Client: The target is a bacterial alkylhydroperoxidase-like protein of the AhpD family, or possibly one domain of it: MSRILPVSNPPGDVATTLAAIKSKLGMVPNLYATIGHSSTVLNAYLAFSDALSKGRLSAKQRELIALAIAQVNQCQYCLSAHTLIAGNTGLAKHHIKEARQAKADNALDQALITLAVDLVEQRGELTTEQLDIANENGVDSELIFEVLGLVTANIFTNYANHLAQTDIDFPEVSLTV

The starting design is a 63-residue minibinder: RTLYEQMSPSQRKRFDDFAAVYRENYAPVLNDKGDSKEDHDDFYDFRNEYFDHMMRKILAEGD

Predicted complex (target, then binder):
């Protein structure tokens, strides 16, 4: 049961923002309607998320990272939503299961997931060896900061869903991988 | 009897509106990414599961 309910009958710019989400997705996810208690925070998150979608990371790579982070943070809402989103990018079920286990099927994607998980688990404090391994596998400074941006965006949504105990409005995925 | 067949006319309209938007914005890309048949089968499995979830939600909400 949600601890902070989605905003109902939102006024002004929040209503406009949620209507735009509905026109694109066909429904308003509980996450966005919950964050929408703060117009400022909702708009900031959407702008940041949109900017991250235009970088060098592919949609598939961003979902692999999101799945791995959601598993580390044990966010069932996020695992459920990102499983669906990952499928929409063309990731197969085995790719999704592997990402949740912090595994990928090529060196670059593996390095991206490893970097993301290390950043989450170590609160941004990487060892020189961890950074060298990322660099050696093609994750340059530009990609490192794109991964960091994505890590923080996913922590925000993981924590928002934990804080609110957001009701899952996607096909539920078990926390056990 | 399918989940769709269990819905009332008004429930079917709510689902059909959702599904139309979803299909418009999320279509499989068979011809331009080199995706395998497994990737395509999994895409349809994810969509079918989501559509079933939405139908169950709409049924539970009532007319």
């Amino acid at each position: 049961m949600s601890r902070i309910l989605p905003v109902s009958n939102p006024p002004g710019d929040v209503a406009t923002t949620l209507a735009a989400i509905k026109s694109k997705l066909g429904m308003v996810p509980n996450l966005y309607a919950t964050i929408g208690h703060s117009s400022t925070v909702l708009n900031a998150y959407l702008a940041f998320s949109d900017a991250l979608s235009k970088g060098r990371l592919s949609a598939k790579q961003r979902e692999l990272i999101a799945l791995a982070i959601a598993q580390v943070n044990q966010c069932q809402y996020c695992l459920s939503a990102h499983t669906l989103i990952a499928g929409n990018t063309g990731l197969a079920k085995h790719h999704i299961k592997e990402a949740r286990q912090a595994k990928a099927d090529n060196a670059l994607d593996q390095a991206l997931i490893t970097l993301a998980v290390d950043l989450v688990e170590q609160r941004g404090e990487l060892t020189t060896e961890q950074l060298d391994i990322a660099n050696e596998n093609g994750v340059d400074s530009e990609l490192i900061f794109e991964v960091l941006g994505l890590v923080t965006a996913n922590i925000f949504t993981n924590y928002a869903n934990h804080l609110a105990q957001t009701d899952i409005d996607f096909p539920e995925v078990s926390l056990t991988v | 009897r399918t989940l769709y067949e269990q819905m009332s006319p008004s429930q079917r309209k709510r689902f059909d509106d959702f599904a139309a938007v979803y299909r418009e914005n999320y279509a499989p890309v068979l011809n331009d990414k080199g995706d395998s048949k497994e990737d395509h089968d999994d895409f349809y499995d994810f969509r079918n599961e989501y559509f079933d979830h939405m139908m169950r939600k709409i049924l539970a909400e009532g007319d």

How does it sit on the target?

Consultant: All structures and binding effects here are computed by a model, not measured. The binder's first helix lays Phe18 and Val21 against target residues 24 to 27, while its Tyr22 and the nearby loop residue Tyr26 meet target Asn88. On the second helix, Asp42, Asp45 and Phe46 gather around target Lys93, with Phe46 also reaching target Thr83, Gly87 and Ile96. Further along, Glu49, Tyr50 and His53 face a target loop carrying Asp169, Phe170 and Pro171.

Client: Round 1 is His53→Asn. The binder's histidine lies against all three of those loop residues and hydrogen-bonds to the backbone of target Asp169. What happens?

Consultant: The variant scores below the start, which remains the running best. Asn53 only grazes target Phe170 and Pro171, and the hydrogen bond is gone. Contacts also shift along the helix, with Asp42 and Asp45 losing their polar links to target Lys93. Asparagine probably covers this loop less well than a ring does.

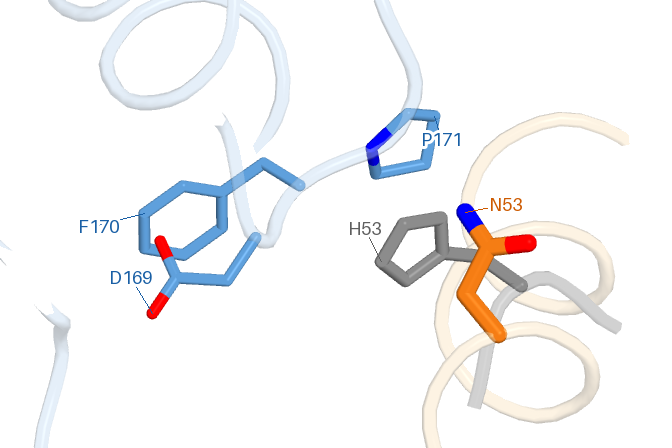
His53→Asn beside target Asp169, Phe170 and Pro171, with the old side chain gray, the new one orange and target residues blue. Here and below, any dashes link polar atoms that lie close in one sampled model; a bond that most other predictions lack is treated as absent in the text.

Client: Round 2 tries Tyr26→Glu/His53→Val, replacing that same histidine and the tyrosine resting on target Asn88.

Consultant: Together they are predicted to be harmless, with no gain, so neither is kept. Val53 touches target Phe170 and Pro171, Glu26 finds no lasting partner, and binder Asp35 loses its salt bridge to target Lys60. Nonpolar contact at position 53 may matter more than the hydrogen bond.

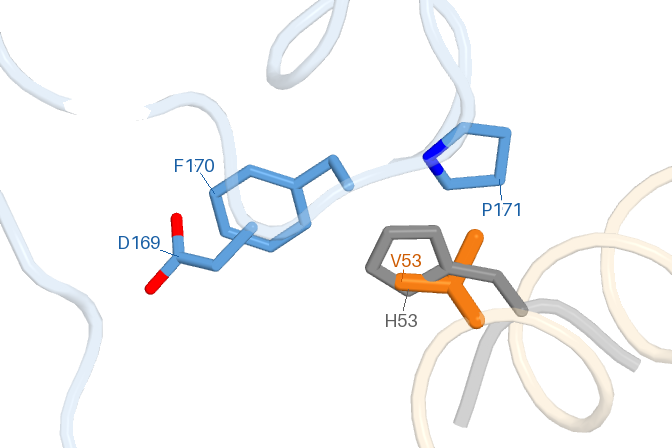
His53→Val with target Asp169, Phe170 and Pro171.

Client: What about round 3, Asp42→Lys/Glu49→Ser? Asp42 sits against target Ala92 and Lys93, hydrogen-bonding to the lysine's backbone, and Glu49 touches target Pro171.

Consultant: The modelled interaction gets weaker. Lys42 makes no stable contact, Ser49 only brushes the proline, and the salt bridges to target Lys60 and Lys93 disappear. Placing a positive charge near Lys93 is a plausible cause, though the two mutations cannot be separated.

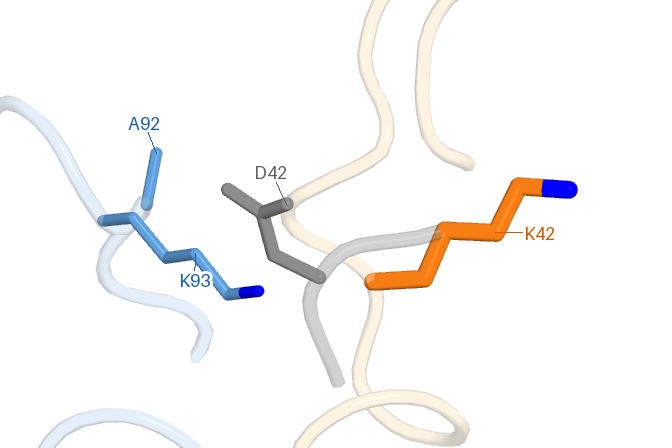
Asp42→Lys with target Ala92 and Lys93.

Client: Round 4 is Asp45→Gln. The aspartate forms a salt bridge with target Lys93.

Consultant: It scores level with the start and is not adopted. Gln45 lies along the lysine and hydrogen-bonds to it, which may make up for the missing charge pair. Binder Glu49 also loses touch with target Pro171.

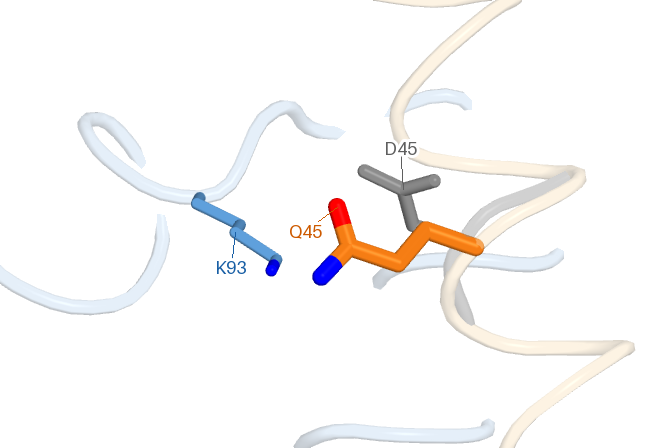
Asp45→Gln with target Lys93.

Client: And round 5, Asp45→Phe, at that same salt bridge?

Consultant: The modelled interaction is essentially unchanged, so Asp45 stays. Phe45 rests against target Lys93, presumably using the hydrocarbon stretch beneath the lysine's charged tip. The salt bridge appears replaceable.

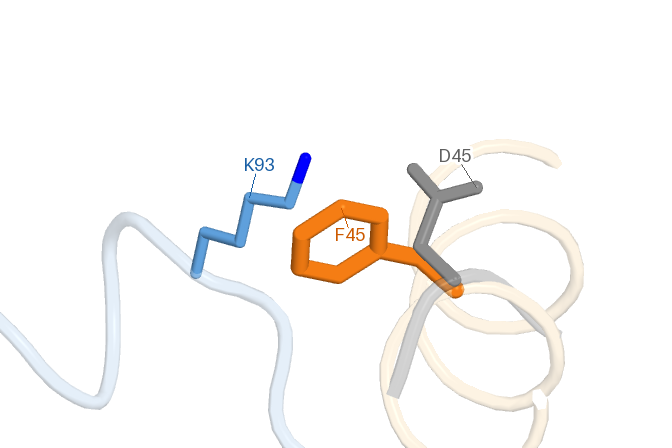
Asp45→Phe with target Lys93.

Client: Round 6 brings Tyr50→Arg. The tyrosine contacts target Leu84, Phe170 and Pro171.

Consultant: This scores far below the start. Arg50 still reaches Leu84 and Phe170 but misses the proline, and binder His53 loses its hydrogen bond to target Asp169. A flexible, charged side chain is probably a poor substitute for an aromatic ring on such a nonpolar patch.

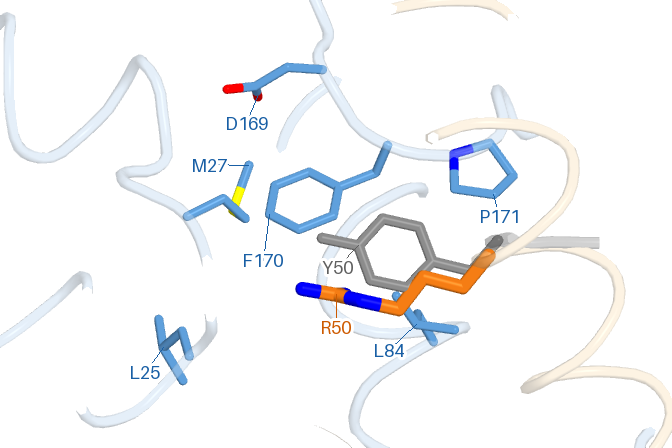
Tyr50→Arg among target residues including Leu84, Phe170 and Pro171.

Client: Round 7 is Asp39→Ala, on the second helix, where the aspartate only skims target Gly90, Ala92 and His95.

Consultant: That is predicted to be helpful, and the variant becomes the running best. Ala39 settles against target Ala92. A methyl group likely suits this close approach better than a carboxylate, which is costly to draw out of water without a partner.

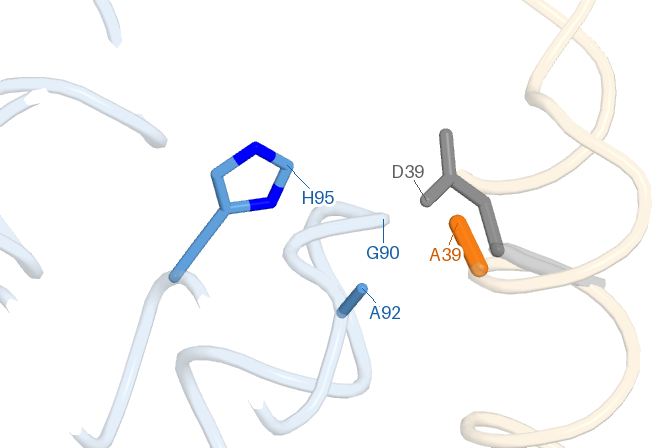
Asp39→Ala with target Gly90, Ala92 and His95.

Client: With Ala39 carried forward, round 8 adds Tyr22→Val/Tyr26→Phe. Both tyrosines touch target Asn88, and Tyr22 hydrogen-bonds to it.

Consultant: The pair scores about the same as the running best and is set aside. Val22 loses Asn88 and hardly reaches target Leu25, whereas Phe26 contacts both. Each mutation could be neutral, or a gain could be offsetting a loss.

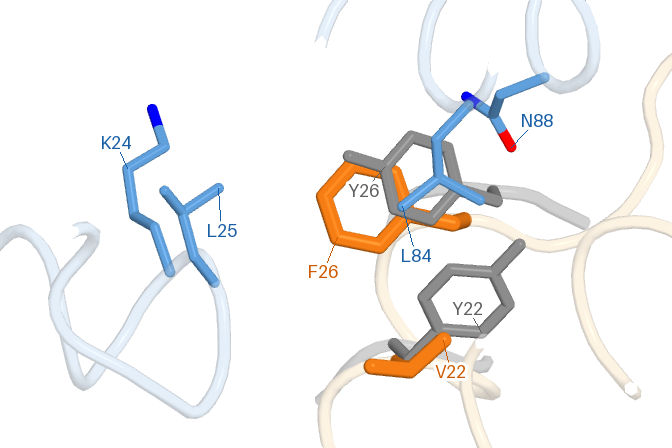
Tyr22→Val/Tyr26→Phe with target Lys24, Leu25, Leu84 and Asn88.

Client: Round 9 changes just the loop tyrosine on target Asn88: Tyr26→Trp.

Consultant: It is expected neither to help nor to hurt. Trp26 keeps the Asn88 contact, and binder Ala39 picks up target Gly90. The larger ring gains no new partner itself, which may be why the running best stands.

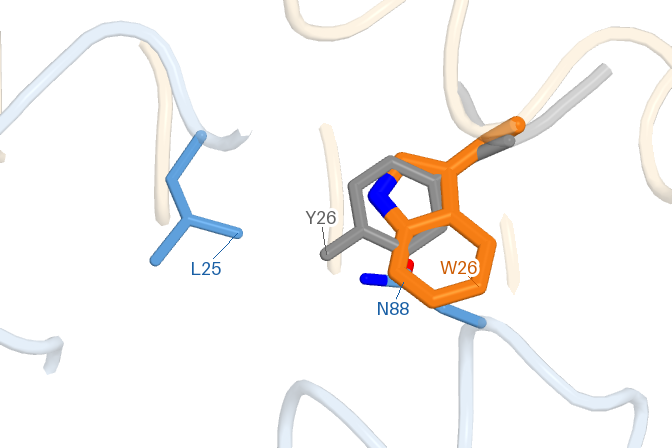
Tyr26→Trp with target Leu25 and Asn88.

Client: Round 10 is Glu49→Arg/His53→Tyr. Glu49 touches target Pro171, while His53 covers target residues 169 to 171 and bonds to the Asp169 backbone.

Consultant: The modelled interaction holds steady, and neither is carried forward. Tyr53 covers the same three residues and hydrogen-bonds to the backbone of target Ile168 instead. Arg49 ends up near target Lys93, so repulsion might mask a benefit from the ring, but this pair cannot establish that.

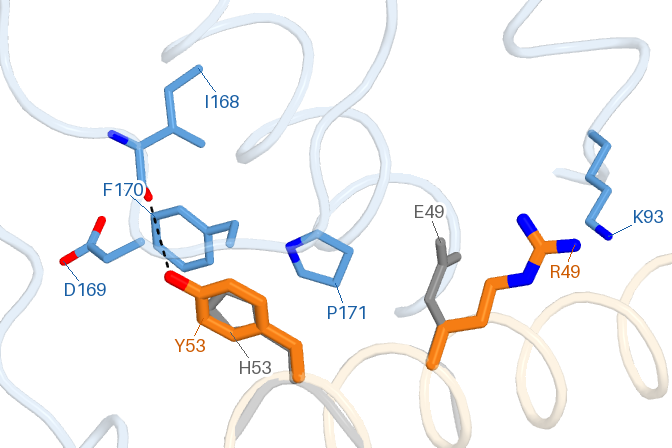
Glu49→Arg/His53→Tyr with target Lys93 and Ile168 through Pro171.

Client: How does round 11, Leu30→Thr, fare? This leucine in the binder's loop makes glancing contact with target Gly90.

Consultant: It is predicted to be harmless, and the running best is unchanged. Thr30 has no consistent contact with the target, but there was probably little to lose here.

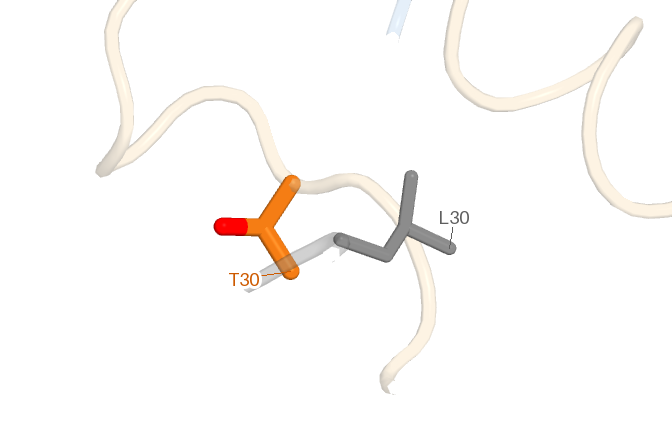
Leu30→Thr, with the old binder overlaid on the new pose and no target residue near enough to draw.

Client: Round 12 combines Val21→Asp/Met54→Phe. Val21 lies on target Leu25 and Gly26, and Met54, on the second helix, just brushes target Met27.

Consultant: The modelled interaction gets much weaker. Asp21 keeps Gly26 but loses Leu25, and Phe54 still only brushes Met27. A charge against that nonpolar surface could be responsible, although the bulkier residue at 54 cannot be ruled out.

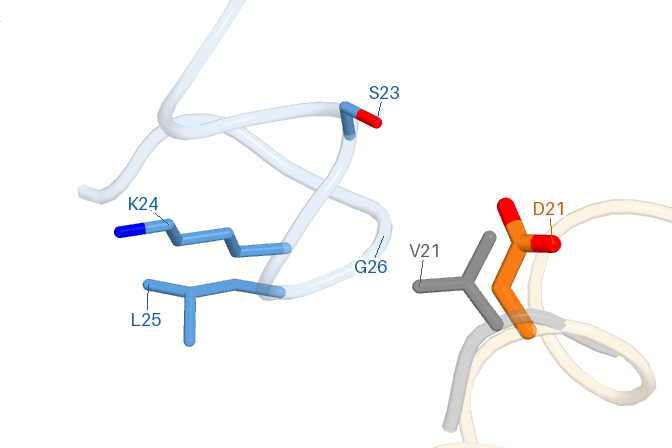
Val21→Asp with target Ser23, Lys24, Leu25 and Gly26.

Client: Round 13 is Asp42→Tyr alone, replacing the residue that meets target Ala92 and bonds to the backbone of target Lys93.

Consultant: That is expected to hurt badly. Tyr42 touches both and adds target Ile96, but the backbone hydrogen bond is lost. Binder Asp45 and Phe46 also lose their hold on Lys93. The short aspartate seems to secure an arrangement that a large ring disrupts, even while reaching further across the target.

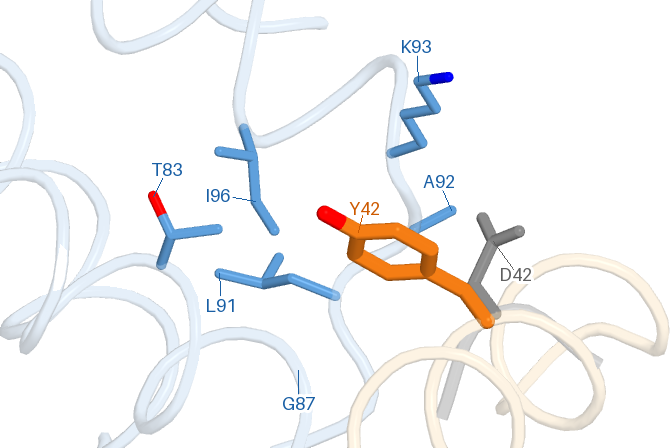
Asp42→Tyr among target residues including Ala92, Lys93 and Ile96.

Client: In round 14, Tyr22→Leu replaces the first-helix tyrosine that touches and hydrogen-bonds to target Asn88.

Consultant: It scores on a par with the running best and is not kept. Leu22 leaves Asn88 and only grazes target Leu25, suggesting that the tyrosine's hydrogen bond contributes little.

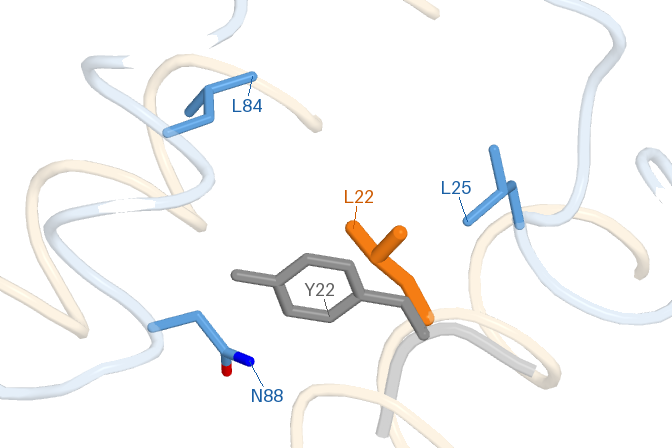
Tyr22→Leu with target Leu25, Leu84 and Asn88.

Client: Round 15 is Tyr22→Gln/Tyr50→Trp, changing that Asn88 partner and the ring on target Leu84, Phe170 and Pro171.

Consultant: The combination is predicted to be harmless but does not displace the running best. Gln22 hydrogen-bonds to the backbone of target Leu25. Trp50 retains the tyrosine's partners and adds target Met27. Set beside the arginine result, this suggests the patch prefers an uncharged aromatic side chain and has room for a larger one.

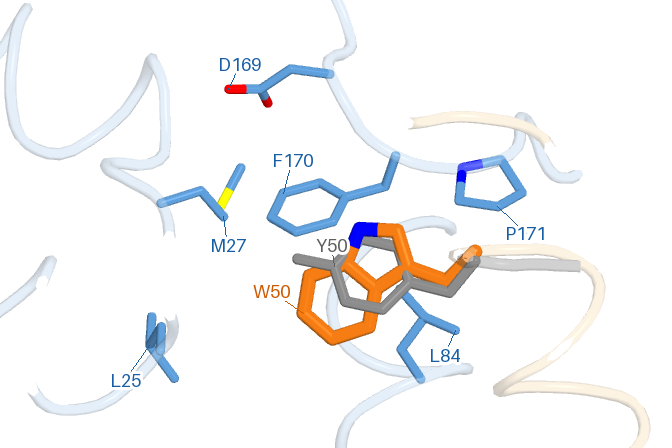
Tyr50→Trp among target residues including Met27, Leu84, Phe170 and Pro171.

Client: Round 16 pairs Tyr26→Phe/His53→Phe. Tyr26 rests on target Asn88, and His53 lies over target residues 169 to 171 with its backbone hydrogen bond.

Consultant: This scores above the running best and takes its place. Phe26 touches target Leu25 as well as Asn88, though binder Val21 loses Leu25. Phe53 keeps all three loop contacts without the hydrogen bond. Less polar rings plausibly suit both surfaces. Phe26 brought no net gain in round 8, which hints at Phe53, but neither is tested alone.

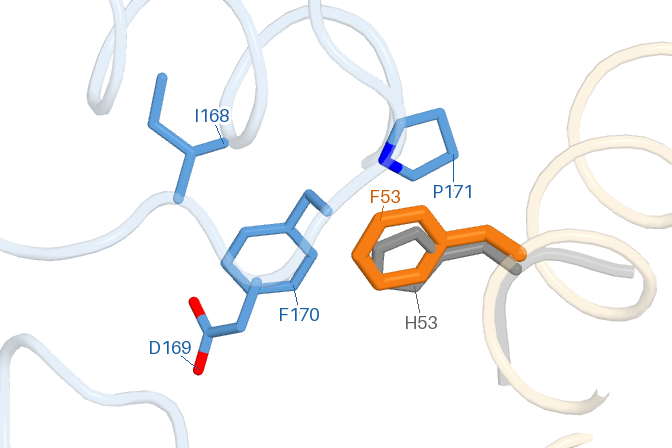
His53→Phe with target Ile168, Asp169, Phe170 and Pro171.

Client: On that background, round 17 tries Ala39→His/Asp42→Tyr. Ala39 now only skims target Gly90 and Ala92, while Asp42 still meets target Ala92 and bonds to the Lys93 backbone.

Consultant: The pair is predicted to be harmful. His39 rests on Gly90, and Tyr42 holds only Ala92. Binder Asp45 loses its salt bridge, and Glu38 loses both a contact with target Ala92 and a hydrogen bond to target His94. Round 13 makes Tyr42 the likely cause, leaving the histidine's share unclear.

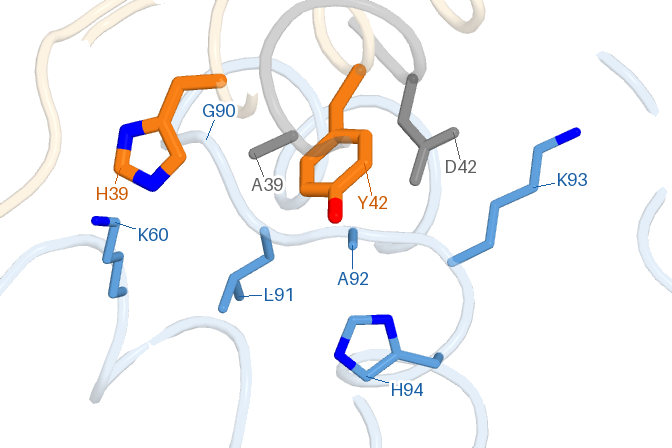
Ala39→His/Asp42→Tyr among target residues including Gly90, Ala92, Lys93 and His94.

Client: Round 18 is Phe18→Tyr. The phenylalanine lies against target Gly26 and Met27.

Consultant: The variant scores below the running best. Tyr18 touches the same residues, so the contacts do not explain the drop. One possibility is that the added hydroxyl loses water without finding a partner.

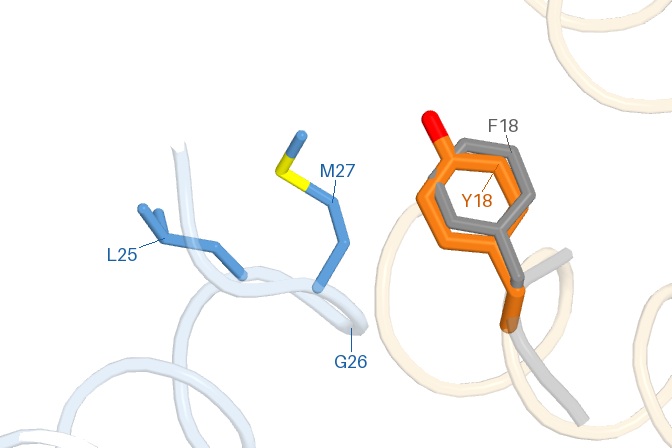
Phe18→Tyr with target Leu25, Gly26 and Met27.

Client: Which design comes out best overall?

Consultant: The one from round 16, carrying Tyr26→Phe/Asp39→Ala/His53→Phe. It scores far above the start, and its interface is predicted with confidence. Its sequence is: RTLYEQMSPSQRKRFDDFAAVYRENFAPVLNDKGDSKEAHDDFYDFRNEYFDFMMRKILAEGD

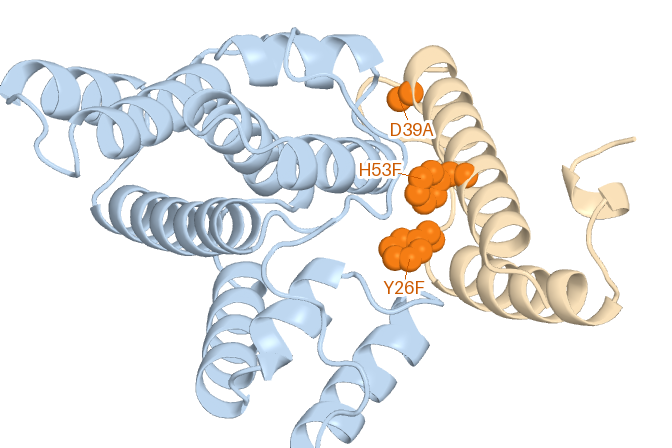
The whole final complex, with the target pale blue, the binder pale orange and side chains that differ from the start as orange spheres.

Client: So what does this target want from a binder?

Consultant: The predictions favor aromatic rings over the target's Phe170 and Pro171, with tyrosine or tryptophan at binder position 50 and phenylalanine at 53, the latter alongside Phe26 on target Leu25 and Asn88. Near target Ala92 and Lys93, they favor a small alanine at 39 and an aspartate at 42 that can bond to the backbone. Binder Phe46 is central to those contacts, though never varied. On the first helix, they favor keeping Phe18 and probably a nonpolar residue at 21.

Binder positions 22, 26, 30 and 45 tolerate the substitutions tried, so not every hydrogen bond or salt bridge appears to need preserving. The predictions argue against arginine at 50, asparagine at 53, and tyrosine at 18 or 42. With less certainty, because each comes paired with another mutation, they also argue against lysine at 42 and aspartate at 21.